User: The target is the Spermatogenesis-associated protein 20-like TRX domain-containing protein from Campylobacterota, possibly just one domain of it.

Target sequence: MGTYLYDFDEEIVKQKSVKFEGFEKALQRAKKEDKIIMIEAMSRTCHFCRKMEREVMIDTEVIRAIERDFIPVSIDISTHALPLGLKAELTPSFIFIDKYGNVLGNIPGAWGKQDFLALLKEAKEAAKSKKAKK

Starting minibinder: QEDLEEEIERELRRYARERGLKNLLEAVIEIMKEAGVEFDPSHVDESSPEEIIRVLARMAAFKLRRLMKRLRRQ

All structures and outcomes here are computed predictions, with no binding measurements behind them.

The first step is Phe39Tyr+Arg58Asn. Binder loop residue Phe39 rests on target Leu90, while Arg58, in helix 3, touches target Pro108 and forms a salt bridge with Glu89. Does this hurt or help binding?

Advisor: It hurts badly in the prediction, so the starting design remains the parent sequence. No reliable bound arrangement emerges. The added hydroxyl may suit leucine's nonpolar surface poorly, and asparagine cannot keep the salt bridge.

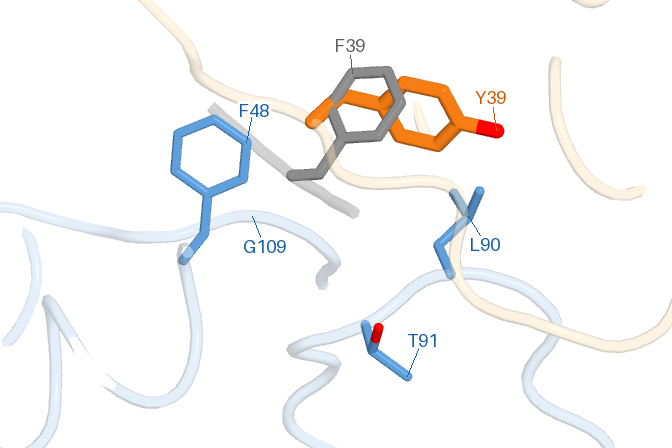
Phe39Tyr near target Phe48, Leu90 and Thr91, with the old side chain gray, the new one orange and target residues blue. Each close-up shows one of several predicted models, with close polar atoms joined by dashes; some don't hold up in repeat predictions, and the text doesn't count them.

User: Binder loop residue His43 lies against target Ile77 and Ser78, and Val44 shares a backbone hydrogen bond with target Glu89. Is His43Gly+Val44Ala harmful or helpful?

Advisor: Very harmful, by the prediction. Gly43 loses its contacts, Ala44 only grazes target Glu89, and binder Glu51 leaves that residue too. Smaller side chains may loosen the loop, outweighing new hydrogen bonds from binder Asp40 to the target backbone at His47 and Phe48.

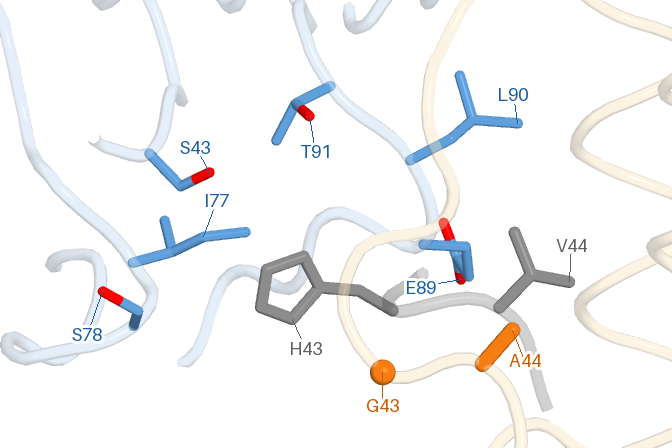
His43Gly+Val44Ala near target Ile77, Ser78 and Glu89.

User: Phe39Leu+Arg58Ala again replaces the ring on target Leu90 and the arginine paired with target Glu89. True or false: this would cost some binding.

Advisor: True, much of the predicted binding is lost, and the binder has no dependable placement. Leucine is hydrophobic but may not fill the ring's space, while alanine removes the charge. Either could be responsible.

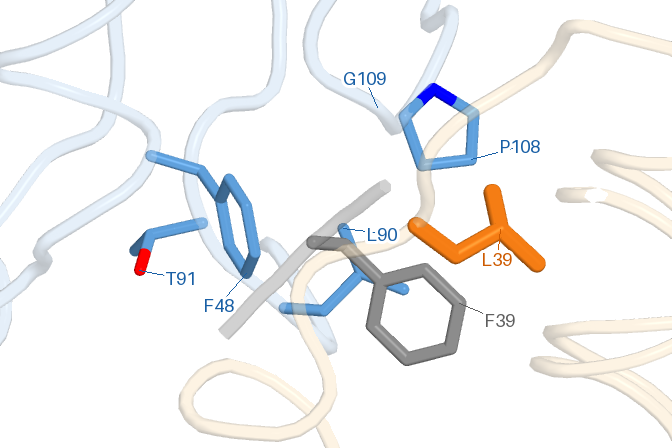
Phe39Leu, overlaid on the parent's pose, near target Phe48, Leu90 and Pro108.

User: Binder loop residue Asp40 touches target Cys46 and pairs backbones with Thr91. Binder Arg73, in helix 3, sits near the similarly charged target Lys121. How does Asp40Glu+Arg73Asp compare with the parent sequence?

Advisor: It is predicted to outperform it, and becomes the parent sequence. The longer Glu40 keeps the old contacts, reaches target Phe48 and adds hydrogen bonds with the His47 backbone and Thr91. Asp73 makes no lasting contact but probably relieves repulsion, so either mutation could contribute. The backbone bond to target Glu89 also shifts from binder Val44 to Ser42, and binder His43 leaves target Ile77 and Ser78.

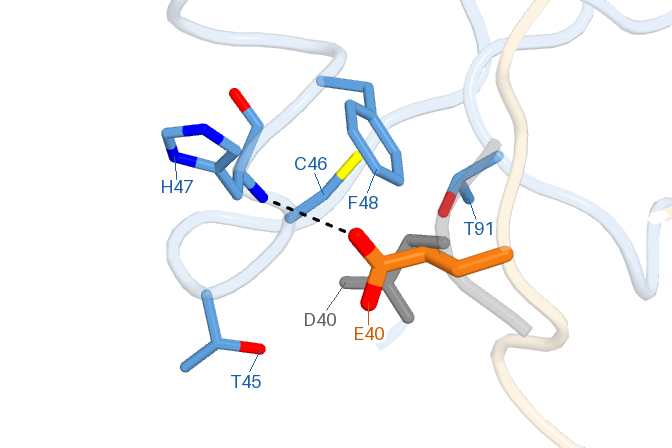
Asp40Glu near target Cys46, His47, Phe48 and Thr91.

User: Binder loop residue Pro41 brushes target Glu89 and Leu90, and Met59, in helix 3, lies on target Pro108 and Trp111. Could Pro41Asn+Met59Arg cost the binder some grip?

Advisor: Yes, the modelled grip loosens sharply, leaving no trustworthy complex. Arginine probably brings charge into a nonpolar patch, and losing proline may make the loop floppier.

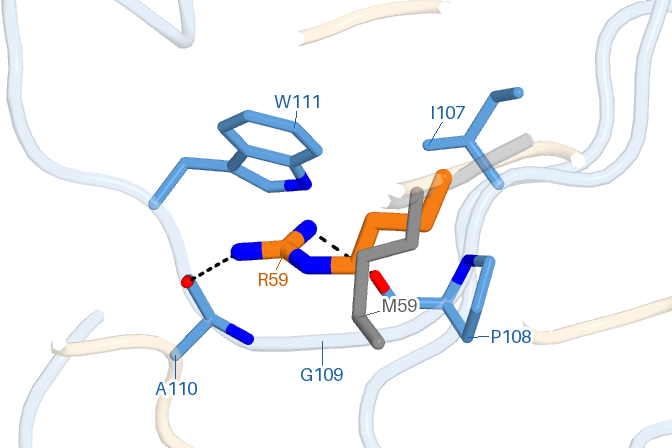
Met59Arg near target Ile107, Pro108 and Trp111.

User: Binder Glu40 contacts target Cys46, His47, Phe48 and Thr91, while binder loop residue Ser48 has no regular partner. Does Glu40Arg+Ser48Ala hurt or help?

Advisor: It hurts predicted binding greatly, and the binder cannot be placed with confidence. Arg40 is the likelier cause: glutamate can accept a hydrogen bond from the backbone at the start of a target helix, a role that suits arginine poorly.

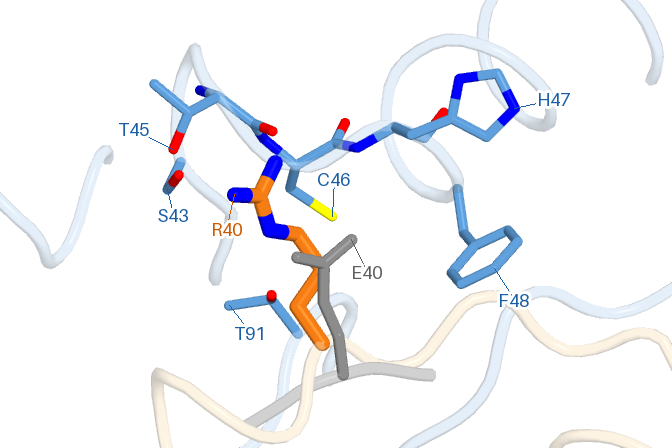
Glu40Arg, overlaid on the parent's pose, near target Cys46, His47 and Phe48.

User: Binder loop residue Val37 leans on target Trp111, and Arg65, in helix 3, forms a salt bridge with target Glu122. Is Val37Ala+Arg65Asp harmful or helpful?

Advisor: Strongly harmful, as computed. Ala37 still touches target Trp111, but Asp65 puts a negative charge beside Glu122. Turning attraction into repulsion is a plausible cause, though the smaller alanine may contribute.

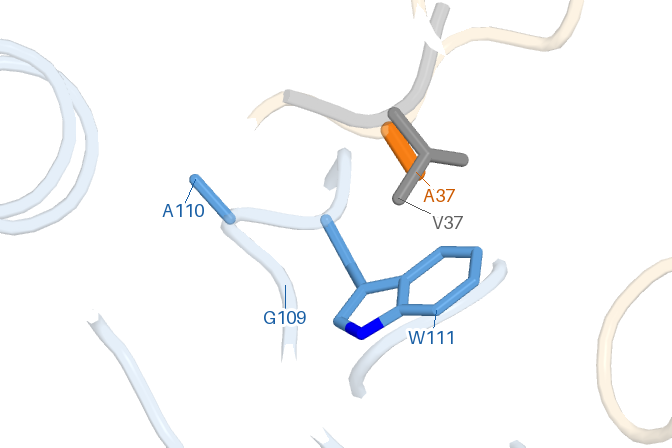
Val37Ala near target Gly109, Ala110 and Trp111.

User: Binder Leu12, in helix 1, makes no lasting target contact, and loop residue Ser42 pairs backbones with target Glu89. True or false: Leu12Ala+Ser42His would cost some binding.

Advisor: False; predicted binding stays about the same, and the parent sequence is kept. His42 preserves the backbone bond and reaches target Ile77 and Ser78. That gain may be offset as binder Leu56 leaves target Leu90 and binder Glu51 approaches the like-charged target Glu89.

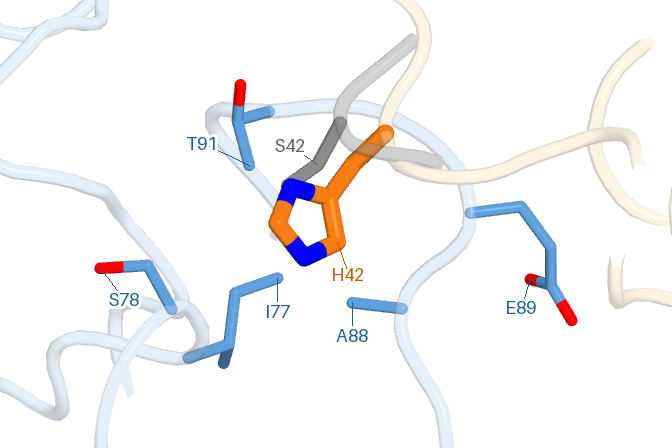
Ser42His near target Ile77, Ser78 and Glu89.

User: Binder loop residue Glu38 touches target Phe48, forms a salt bridge with Lys51 and pairs backbones with Ala110. Binder Phe62, in helix 3, nestles among target Ile107, Trp111, Asp115, Ala118, Leu119 and Glu122. Evaluate Glu38Gln+Phe62Val against the parent sequence.

Advisor: It is expected to underperform by a wide margin. Gln38 loses the salt bridge, and Val62 reaches only target Trp111, suggesting that valine is too small for this pocket. Binder Arg65 also loses its bridge to target Glu122.

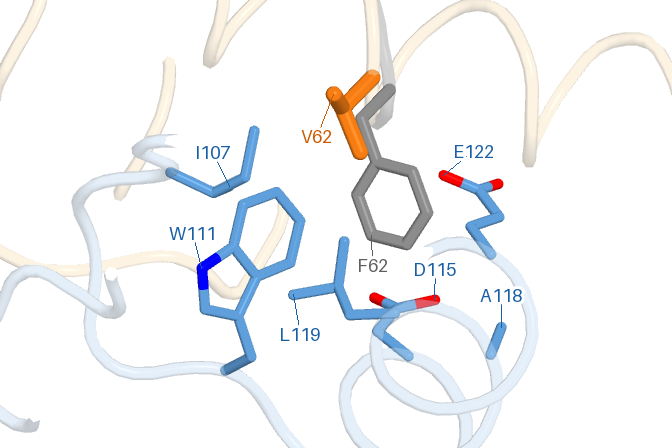
Phe62Val near target Ile107, Trp111, Ala118 and Leu119.

User: Beside the pocket-filling Phe62, binder Lys63 lies along target Trp111 and pairs with the charge of Asp115. Could Phe62Leu+Lys63Ile weaken the grip?

Advisor: Yes, the predicted grip is far looser. Leu62 retains only target Ile107 and Trp111, and Ile63 keeps Trp111 without the salt bridge. Binder Met59 and Arg65 also lose contacts. Hydrophobic character alone seems insufficient here without the ring's shape and the lysine's charge.

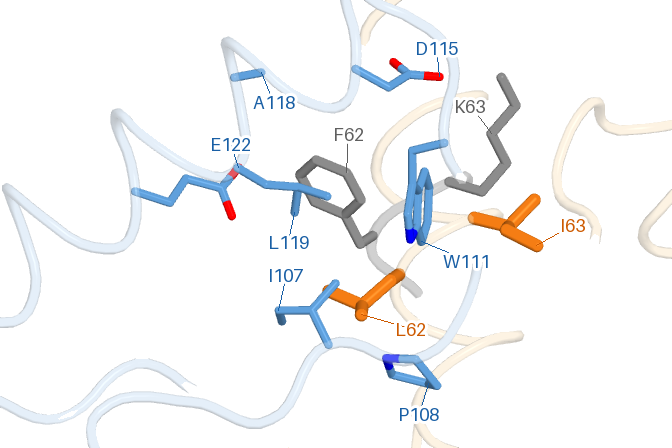
Phe62Leu+Lys63Ile near target Ile107, Trp111 and Asp115.

User: Binder Glu38 engages target Phe48, Lys51 and Ala110, while binder His43 now only skims target Glu89. Does Glu38Asp+His43Gly hurt or help?

Advisor: It hurts severely in the model. Asp38 keeps target Phe48 and Ala110 but seems too short to reach Lys51. Gly43 has no stable contact and may add unwanted flexibility, consistent with its earlier appearance.

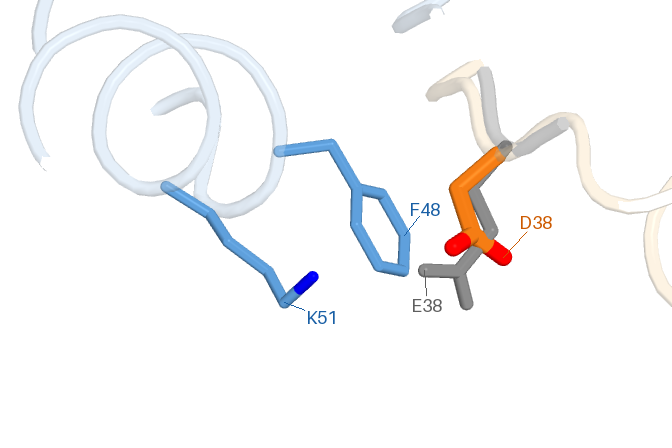
Glu38Asp near target Phe48 and Lys51.

User: In the binder loop, Val37 touches target Trp111, and Asp45 grazes target Lys87 and Glu89. Is Val37Pro+Asp45Met harmful or helpful?

Advisor: Harmful, according to the prediction. Pro37 touches target Gly109 and Trp111, while Met45 finds no partner. Elsewhere, binder Glu51 gains a bridge to target Lys87 but nears Glu89, and binder Leu56, Phe62 and Arg66 lose contacts. These scattered changes offer no clear cause.

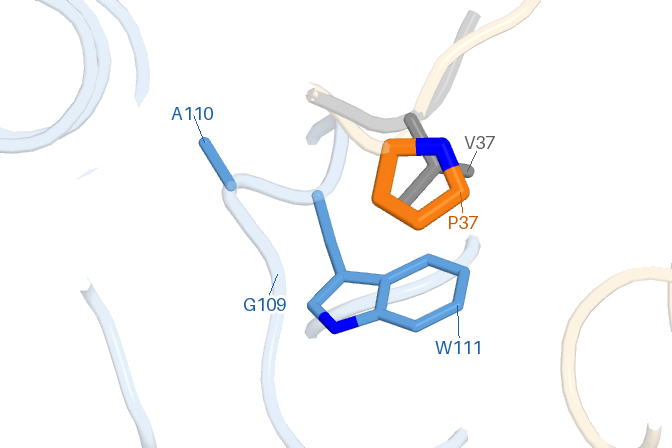
Val37Pro near target Gly109, Ala110 and Trp111.

User: Glu40Lys+Phe62Tyr changes the acid bonded to the backbone of target His47 and the ring beside target Trp111. True or false: this would cost some binding.

Advisor: True, the computed loss is large, with no convincing bound structure. Lysine, like arginine, probably suits the backbone site poorly, and tyrosine's hydroxyl may crowd the pocket. Their effects cannot be separated.

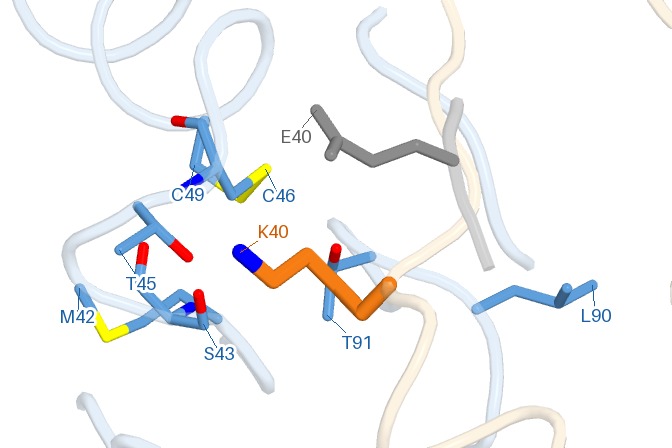
Glu40Lys, overlaid on the parent's pose, near target Thr45, Cys46 and Thr91.

User: Binder Ser48 has no regular target contact, and Arg58 now hydrogen-bonds to the backbone of target Asn106. How does Ser48Met+Arg58Ser compare with the parent sequence?

Advisor: It is predicted to fall far short, and its placement is uncertain. Serine probably cannot match arginine's reach. Asparagine and alanine here accompany similar losses, which implicates Arg58, although each comes with another mutation.

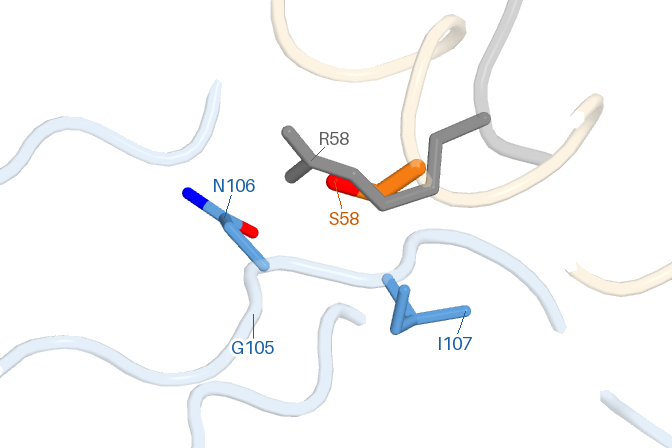
Arg58Ser near target Gly105, Asn106 and Ile107.

User: Binder Glu40 meets target Cys46, His47, Phe48 and Thr91, and Val55, in helix 3, rests on target Pro108. Could Glu40Asp+Val55Ser cost some grip?

Advisor: No, the modelled grip tightens, and this becomes the parent sequence. Ser55 hydrogen-bonds to target Glu89, while the restored Asp40 keeps only Cys46 and Thr91. Binder His43 settles against target Ile77 and Glu89, and binder Arg58 against target Asn106, though binder Ser42 loses its backbone bond. A hydroxyl may suit the acidic neighbor better than valine does, and glutamate's extra reach appears dispensable.

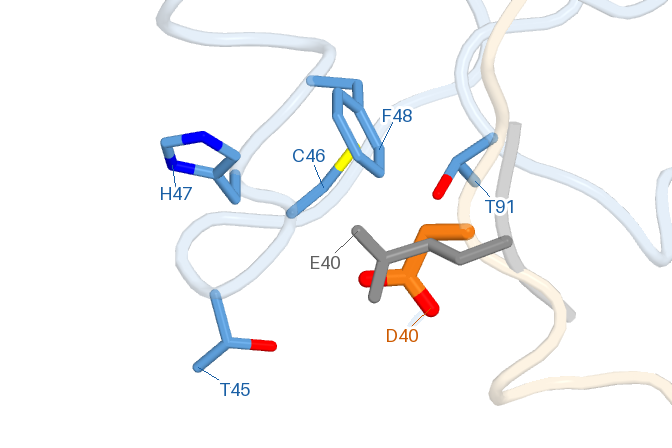
Glu40Asp near target Cys46, His47, Phe48 and Thr91.

User: Binder Ile31, in helix 2, has no consistent target contact, while loop residue Ser47 touches and hydrogen-bonds to target Glu89. Does Ile31Leu+Ser47Glu hurt or help?

Advisor: It hurts predicted binding a great deal. Neither new residue holds a target contact. Glu47 probably trades a hydrogen bond for repulsion from target Glu89, though Leu31 could also disturb the binder's own packing.

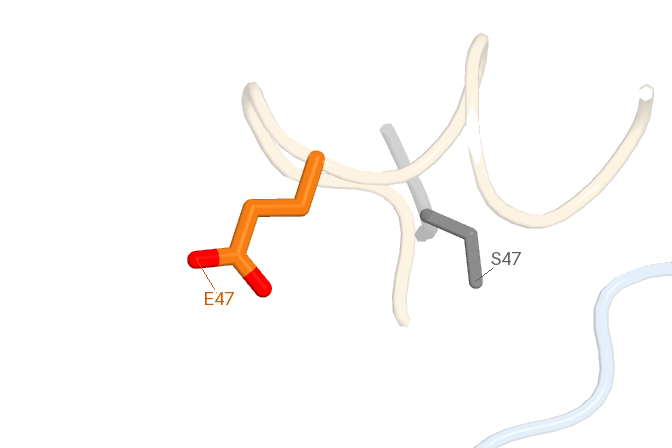
Ser47Glu, with the parent binder overlaid on the new pose.

User: In binder helix 3, Leu56 brushes target Leu90, while Arg66 lies against target Asp115 and Ala118, forming a salt bridge with the former. Is Leu56Phe+Arg66Lys harmful or helpful?

Advisor: Harmful, the prediction suggests. Yet Phe56 sits against target Leu90, and Lys66 keeps arginine's contacts while adding a hydrogen bond to the backbone of target Gln114. The contacts do not explain this loss.

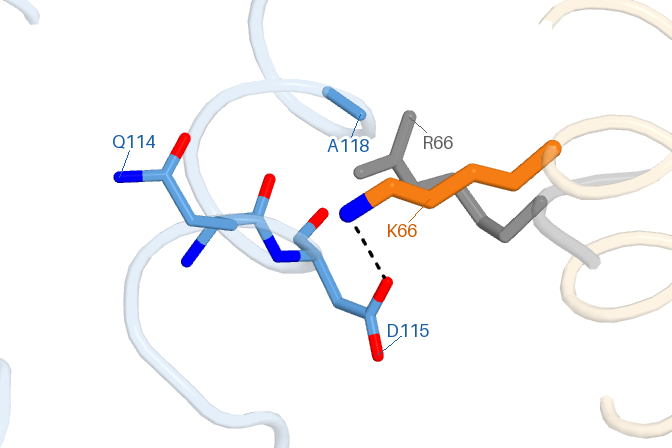
Arg66Lys near target Gln114, Asp115 and Ala118.

User: Which design comes out best?

Advisor: The one from the Glu40Asp+Val55Ser step, which is predicted to bind far better than the start. Because position 40 returns to aspartate, its net change is Val55Ser+Arg73Asp.

Final sequence: QEDLEEEIERELRRYARERGLKNLLEAVIEIMKEAGVEFDPSHVDESSPEEIIRSLARMAAFKLRRLMKRLRDQ

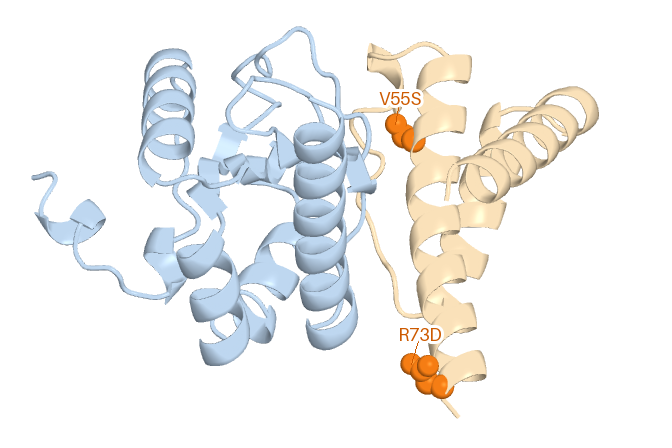
The final complex, with the target pale blue, the binder pale orange and the changed side chains, Ser55 and Asp73, as orange spheres.

User: What does this target want from a binder?

Advisor: The predictions favor a hydrophobic center on binder helix 3, with Phe62 in the pocket beside target Trp111 and Met59 over target Pro108. Around it, binder Lys63, Arg65 and Arg66 supply positive charge for target Asp115 and Glu122, and the long binder Arg58 reaches target Asn106.

In the binder loop, they favor Glu38 and an acidic residue at 40, both pairing with the target backbone, plus Phe39 on target Leu90 and Val37 on target Trp111. Small hydroxyl side chains at binder positions 47 and 55 suit target Glu89.

Since mutations come in pairs, individual preferences remain inferences. The predictions argue against shrinking binder Phe62 or Arg58, glycine at 43, positive charge at 40 or 59, and like charges facing target Glu89, Glu122 or Lys121.